We start with a minibinder of 71 residues that lays its third and fourth helices against its target, an N-acetyltransferase domain-containing protein. All the structures and binding effects you will meet here come from computation, so please don't take any of them as laboratory results.

Here is the target: MKIIETERLYLRELLIDDKKELMKVLSNPESMEFYPNPFSEEKVEKWIQWNIENYKKYKHGLWAVILKEGEVFIGDCGITIQNIGDETVPEIGFHIIKEYCNRGFATEAALACKEYAFKILHYPEIFSYTAVRNIPSQKVAEKIGMRIYKYFEKYGEKQIVRVASNKVP

And here is the starting binder: MSIEEILEEMLKNLNDPRVLKKLFYEALKQDPKEALEIYRKLYKANKERGQSEEQRKVFRQMQREVLKKLQ

Predicted complex (target, then binder):
Amino acid sequence: MKIIETERLYLRELLIDDKKELMKVLSNPESMEFYPNPFSEEKVEKWIQWNIENYKKYKHGLWAVILKEGEVFIGDCGITIQNIGDETVPEIGFHIIKEYCNRGFATEAALACKEYAFKILHYPEIFSYTAVRNIPSQKVAEKIGMRIYKYFEKYGEKQIVRVASNKVP
Amino acid sequence: MSIEEILEEMLKNLNDPRVLKKLFYEALKQDPKEALEIYRKLYKANKERGQSEEQRKVFRQMQREVLKKLQ
Repeated sequence: MKIIETERLYLRELLIDDKKELMKVLSNPESMEFYPNPFSEEKVEKWIQWNIENYKKYKHGLWAVILKEGEVFIGDCGITIQNIGDETVPEIGFHIIKEYCNRGFATEAALACKEYAFKILHYPEIFSYTAVRNIPSQKVAEKIGMRIYKYFEKYGEKQIVRVASNKVP
Repeated sequence: MSIEEILEEMLKNLNDPRVLKKLFYEALKQDPKEALEIYRKLYKANKERGQSEEQRKVFRQMQREVLKKLQ
């Protein structure tokens, strides 16, 4: 079932059978540069299970990102509950397989997730954070209209948090 | 009060932050998952009526509390 559809992409719930495709990004050291370690196969399995539980608990999580042309699995993107310092907030996250980076797919998926958070999930605010040195991820947040909110420490380095507000039409 | 009764009463009192917070805490105590759904319905209803900044702050606080409880 398609949760979100965009011009080039659709997002669907992750399935256990997505493990090998998702490992292409989550187990890749270059793609996971801003995490302590790339994920083992077991950790990718737990990641998928965690999101299946998120769908039950919150009616959202990270979803599979599928490129319509060729039905290609290109990563994950969605909304999870995160702690930014002492605040518990809904956060847009994404991981795009290296071969599909720099083609506007992360921005397209993340913008659609922001609109879904506002129009379907009715969150008043949506957040995104990343390491300060992660310039590509910061650019995605900027392109989807998020503004700087605060900084906090995670993974031994400074993180920048951005926010967007659900404005009255 | 049942979850359904809590929602109905909160919808009648969208302009009263004290009533909203009291009833929301009751829903949160009974069933945090249902409290999240109550929150979404209330926020949608309040937004369609035109929100004040004070109301927006109350809804942000309620949202953060239910998400923390569910986490």

Let's walk along helix 3. The binder's Glu37 pairs with the target's Lys59, its Arg40 reaches toward the target's Tyr58 and Leu121, and its Tyr43 and Lys44 rest on the target loop carrying His122. A turn later, its Lys47 meets the target's Asn166 and Val168. Over on helix 4, the binder's Leu67 and Leu70 lie against the target's Tyr58, and the chain ends close by at Gln71.

Each round makes a mutation in the best design so far, which I'll call the reference. For now, that is the starting design.

Round one is R40F, in helix 3, and the variant is predicted to bind far less tightly than the reference. The arginine hydrogen-bonds to the backbone of the target's Tyr58 and Leu121 and to its Tyr123, while lying against its Leu121 and His122. A phenylalanine side chain can make none of those hydrogen bonds, which is a likely cause, though the variant cannot be placed reliably enough for us to check.

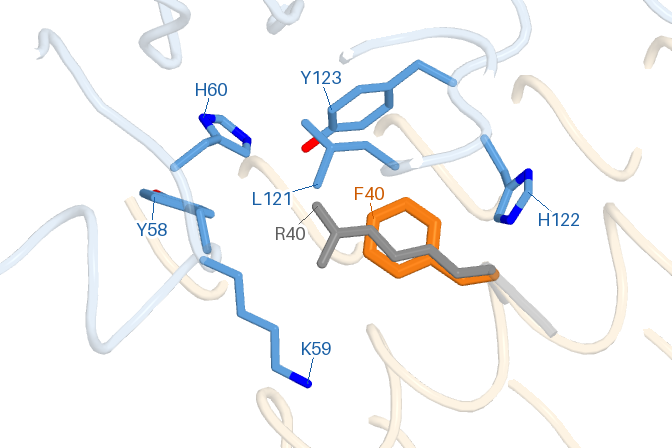
R40F beside target Tyr58, Leu121, His122 and Tyr123, with the old side chain in gray, the new one in orange and target residues in blue. Here and below, any dashes link polar atoms that lie close in one sampled model; only those that persist from model to model count as bonds in the text.

Next comes E37W, a turn earlier on the same helix, and the prediction flags a loss of affinity. Glutamate lies against the target's Lys59 and forms a salt bridge with it. Tryptophan, for all its surface, finds no lasting contact with the target. We seem to have given up a charge pair for nothing, and we keep the reference.

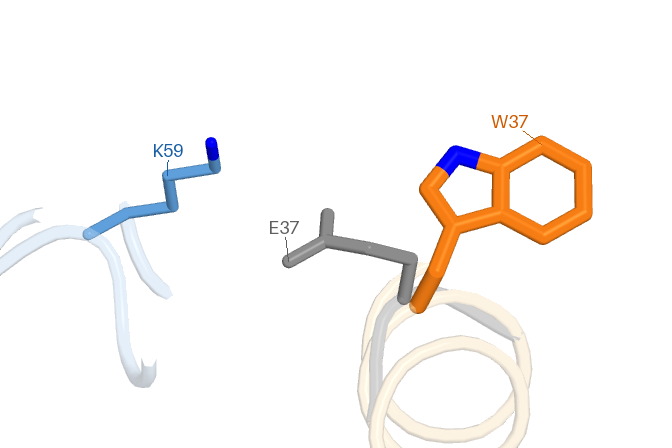
E37W, shown with target Lys59.

Round three, R40A, weakens the modelled association relative to the reference. Alanine only grazes the target's His122, and the arginine's hydrogen bonds are gone. Since a methyl group is unlikely to clash with anything, this suggests that the arginine makes a contribution of its own.

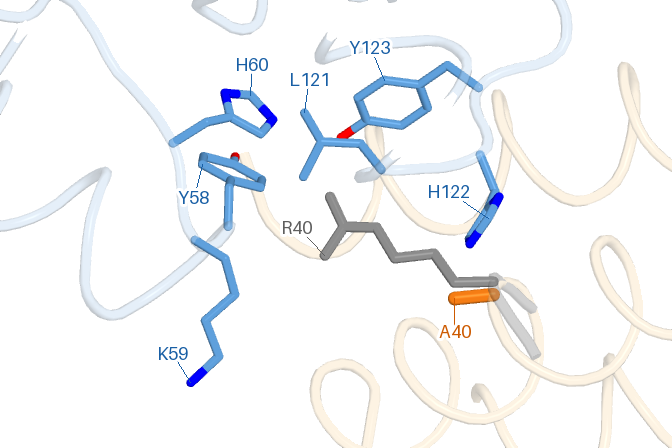
R40A among target Tyr58, Leu121, His122 and Tyr123.

Now to helix 4, where the R56I variant is expected to bind about as tightly as the reference. Neither arginine nor isoleucine keeps up any contact with the target here, which probably explains why such a different side chain matters so little. The mutation is not carried forward.

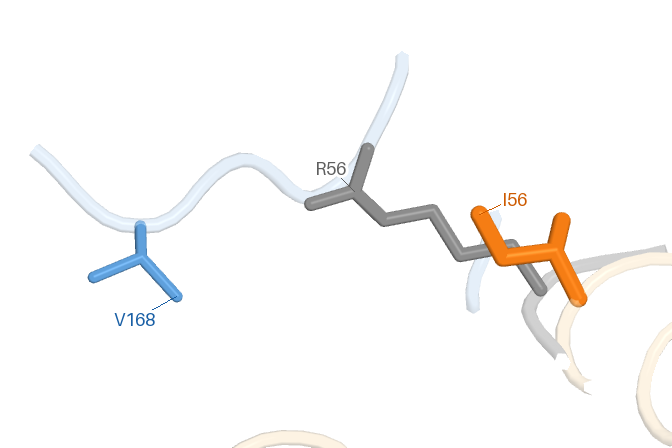
R56I, with target Val168 in view.

Round five is R40M, flagged for a large predicted drop in affinity. Methionine is long and flexible like arginine, but it has no guanidinium group to donate hydrogen bonds to the target's backbone. No trustworthy arrangement of this complex emerges. Taking the ring, the methyl and the flexible chain together, I infer that this site needs arginine's polar tip. The contacts don't tell us why alanine suffers least.

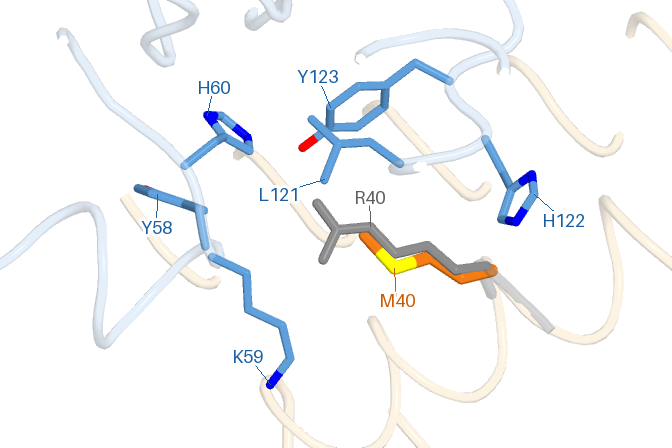
R40M with target Tyr58, Leu121, His122 and Tyr123 around it.

Further along helix 3, K47F leaves the computed association about where the reference has it. Lysine hydrogen-bonds to the target's Asn166 and rests against that residue and Val168. Phenylalanine loses the hydrogen bond but spreads across the target's Asn166, Lys167, Val168 and Pro169. Broader packing may make up for the lost bond. With nothing gained, the lysine stays.

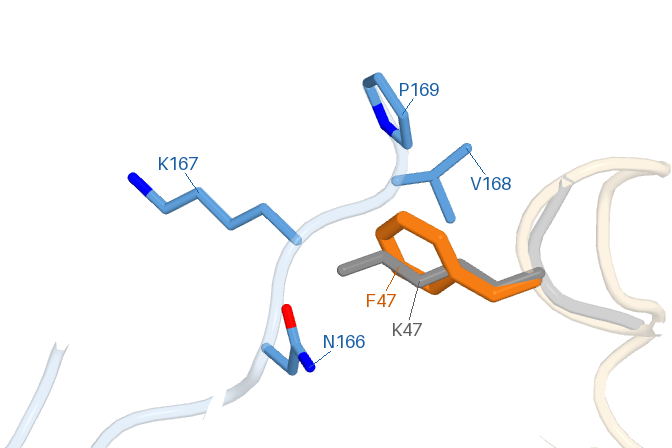
K47F alongside target Asn166, Lys167, Val168 and Pro169.

Round seven is Y43N, also in helix 3, and this complex is predicted to hold together far more tightly than the reference. Tyrosine leans on the target's His122 and Pro124. Asparagine still touches His122 and now hydrogen-bonds to its backbone. Some packing disappears elsewhere: the binder's Arg40 comes off the target's His122, and the binder's Gln63 comes off the target's Tyr123 and Pro124.

Loops often leave backbone groups free for a partner, and a short amide that satisfies one may be worth more here than a large ring resting on top. We carry Y43N forward as the new reference.

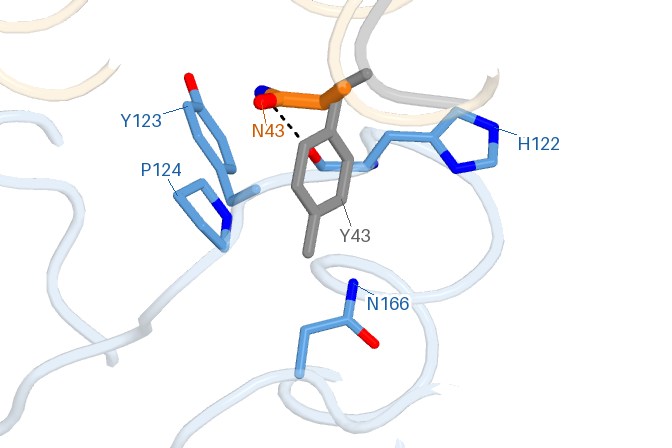
Y43N next to target His122, Tyr123, Pro124 and Asn166.

At the binder's C-terminus we try Q71H, and the calculation points to lower affinity. In the current reference, the glutamine's backbone hydrogen-bonds to the target's Tyr58. Histidine keeps that bond and adds packing against the target's Ile81 and Thr88. The binder also gains a contact from Lys33 to target Lys57 and a backbone hydrogen bond from Leu70 to target Tyr58, but its Leu67 loses touch with that tyrosine. That loss might outweigh the gains, although the contacts don't settle it.

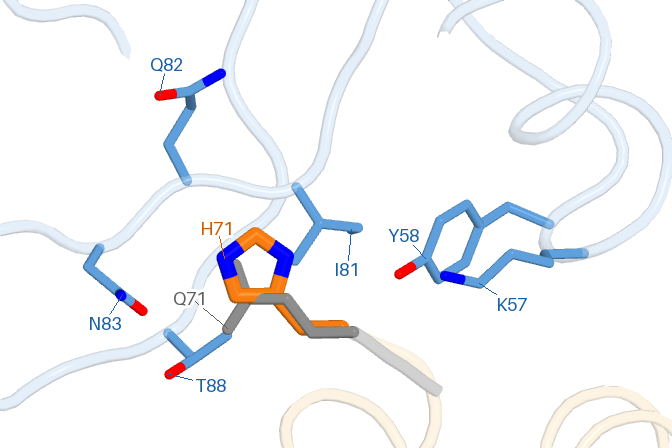
Q71H near target Tyr58, Ile81, Asn83 and Thr88.

Round nine, K47V, loosens the predicted association compared with the reference. Valine reaches only the target's Val168, giving up both the hydrogen bond and the packing with its Asn166. A salt bridge appears between binder Arg60 and target Glu125, apparently without making up the difference. Recall that phenylalanine was tolerated here, in the earlier reference. Valine may simply be too small to offer the same compensation.

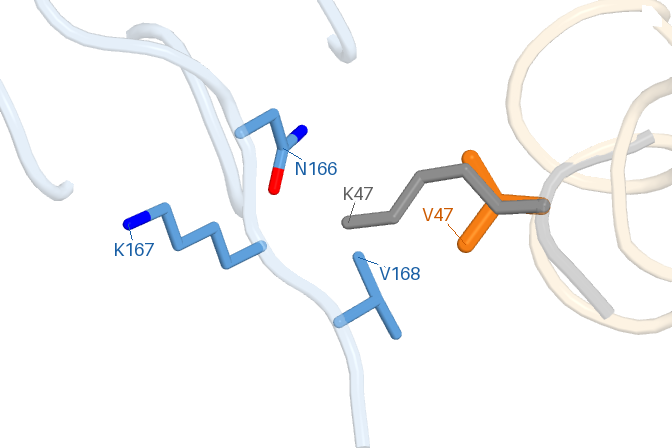
K47V with target Asn166, Lys167 and Val168.

Near the end of helix 4, the L70A variant is computed to bind much less tightly than the reference. Leucine lies on the target's Tyr58, and its backbone hydrogen-bonds to the target's Lys57. Alanine still touches the tyrosine, but the hydrogen bond goes, and the binder's Leu67 comes away from that ring while its Gln71 picks up target Ile81. Alanine has the same backbone atoms as leucine, so I suspect the larger side chain holds this end of the helix in position.

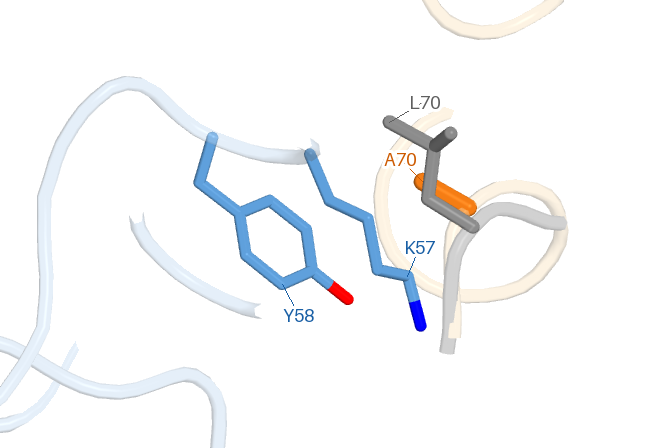
L70A beside target Lys57 and Tyr58.

Round eleven is K68F, on the same helix, and it draws a flag for reduced predicted affinity. Lysine only brushes the target's Asn83 and Thr88, and phenylalanine brushes just the threonine. The binder's Leu70 gains a backbone hydrogen bond to target Tyr58. These small shifts explain little, though a hydrophobic ring with nowhere to bury itself may suit this polar edge poorly.

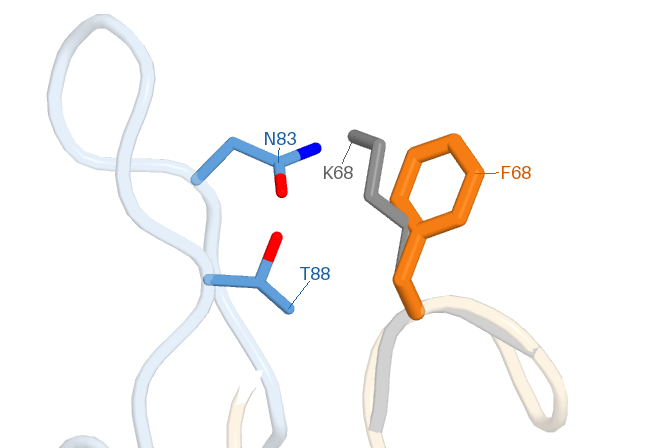
K68F, shown with target Asn83 and Thr88.

Back on helix 3, E37R weakens the expected association relative to the reference. The salt bridge and packing with the target's Lys59 vanish, and the arginine, now a positive charge near another, settles on no partner. Tryptophan and arginine are very different residues with a similar outcome, which points to the lost glutamate as the common cause.

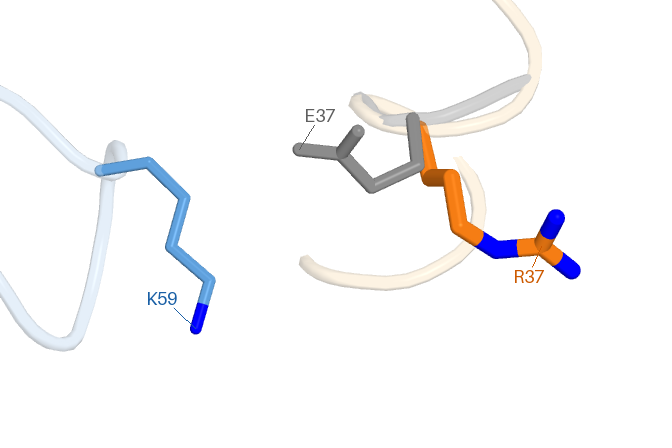
E37R together with target Lys59.

Round thirteen is L67I, in helix 4, and the modelled complex is far less tight than the reference. Leucine sits against the target's Tyr58, Ile81 and Val89, a hydrophobic patch where a helix meets strands. Isoleucine keeps only Ile81. The two side chains have the same atoms, but isoleucine branches right next to the backbone, so the patch seems to select for shape as well as greasiness.

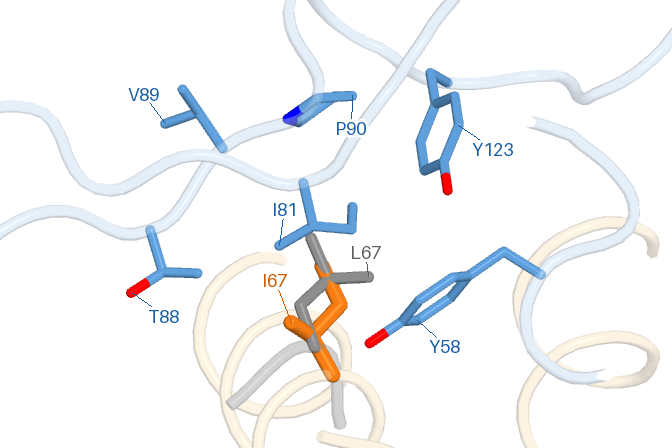
L67I among target Tyr58, Ile81, Thr88, Val89, Pro90 and Tyr123.

Now N43D, for which the prediction signals a large loss of affinity. Asparagine touches the target's His122 and hydrogen-bonds to its backbone. Aspartate has nearly the same shape, but it is negatively charged and has no amide hydrogen to donate. If the partner is a backbone carbonyl, attraction would turn into repulsion. That remains an inference, because this variant's position on the target is too uncertain to read. We keep the asparagine.

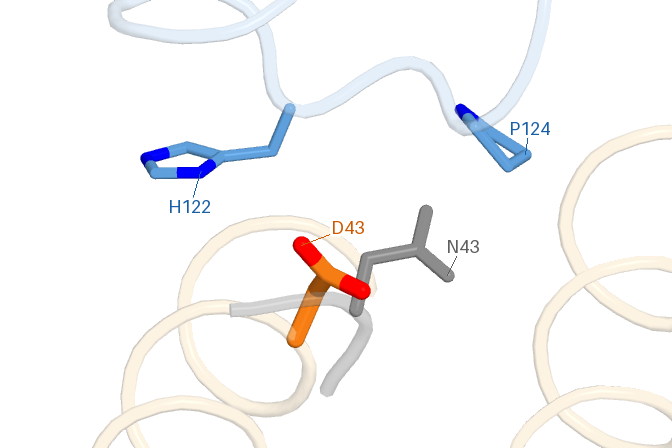
N43D next to target His122 and Pro124.

Round fifteen, Q71L, leaves the computed association weaker than in the reference. Leucine retains the backbone hydrogen bond to the target's Tyr58 and adds contact with its Ile81, while the binder's Leu70 gains a backbone hydrogen bond to the same tyrosine. The contacts don't explain the result. Notice that binder Leu67 keeps its contacts this time, so its shift with histidine cannot be the whole story at this position.

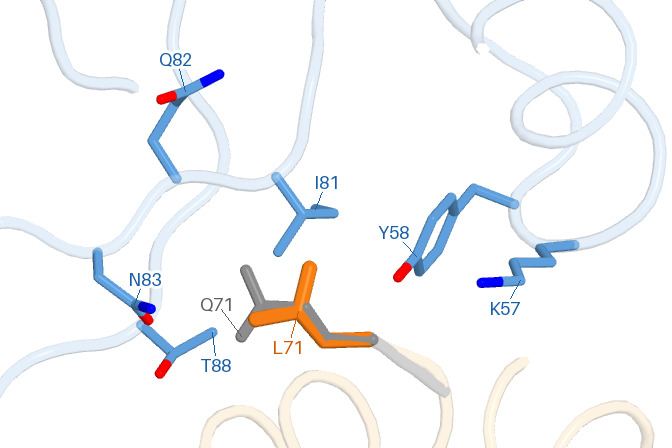
Q71L near target Tyr58, Ile81, Asn83 and Thr88.

In the loop between helices 3 and 4 we have Q51I, and this variant is predicted to bind more tightly than the reference. Neither glutamine nor isoleucine stays in contact with the target, so the interface offers no direct explanation. Perhaps the mutation affects how the loop holds the two helices, but that is a guess. Q51I joins Y43N in the reference.

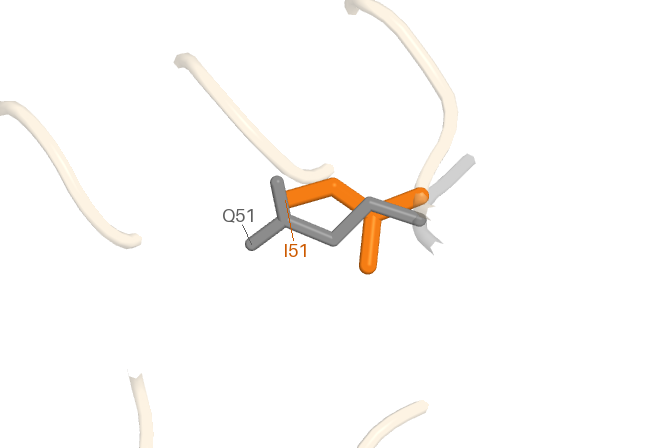
Q51I, with no target residue near enough to be drawn.

Round seventeen is K44G, in helix 3, and here the flag is a steep fall in predicted affinity. Lysine lies against the target's His122, which glycine hardly reaches. The binder's Lys47 also loses its hydrogen bond and packing with target Asn166, though its Tyr39 gains contact with target Pro124. Glycine both removes a side chain and tends to destabilize a helix, and either effect could be at work. The reference stands.

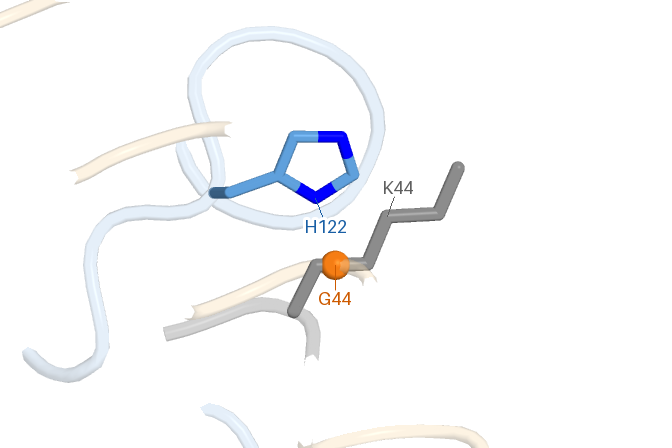
K44G beside target His122.

That leaves Y43N+Q51I as the best design overall. It is predicted to bind far better than the starting design, and its interface is modelled with confidence.

Here is its sequence: MSIEEILEEMLKNLNDPRVLKKLFYEALKQDPKEALEIYRKLNKANKERGISEEQRKVFRQMQREVLKKLQ

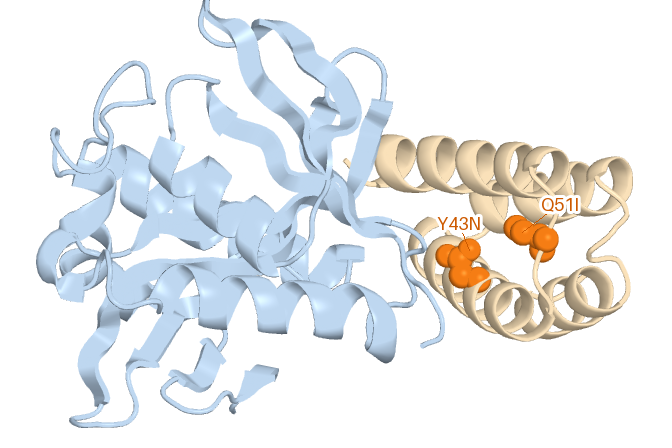
The whole final complex, with the target in pale blue, the binder in pale orange and the side chains of Y43N+Q51I as orange spheres.

So what does this target want from a binder? Along helix 3, the predictions favor specific polar partners. They favor Glu37 opposite the target's Lys59, Arg40 bonding to the target's Tyr123 and the backbone of its Tyr58 and Leu121, and the neutral amide of Asn43 at the backbone of the target's His122. The binder's Lys44 rests on that same histidine. Binder position 47 appears to need reach toward the target's Asn166, which lysine or phenylalanine can supply.

Along helix 4, the predictions favor leucine at both 67 and 70, gathered around the target's Tyr58, with Lys68 and Gln71 kept at the binder's edge. Away from the interface, they prefer isoleucine to glutamine at binder position 51, for reasons we can't see.

What they advise against, on the binder, is removing the acid at 37 or the guanidinium at 40, putting an acid at 43 or a glycine at 44, shrinking 47 or 70, and moving the branch point at 67. And be wary of adding rings or hydrophobic groups at 68 and 71: in these models, a side chain can touch more of the target and still leave the complex weaker.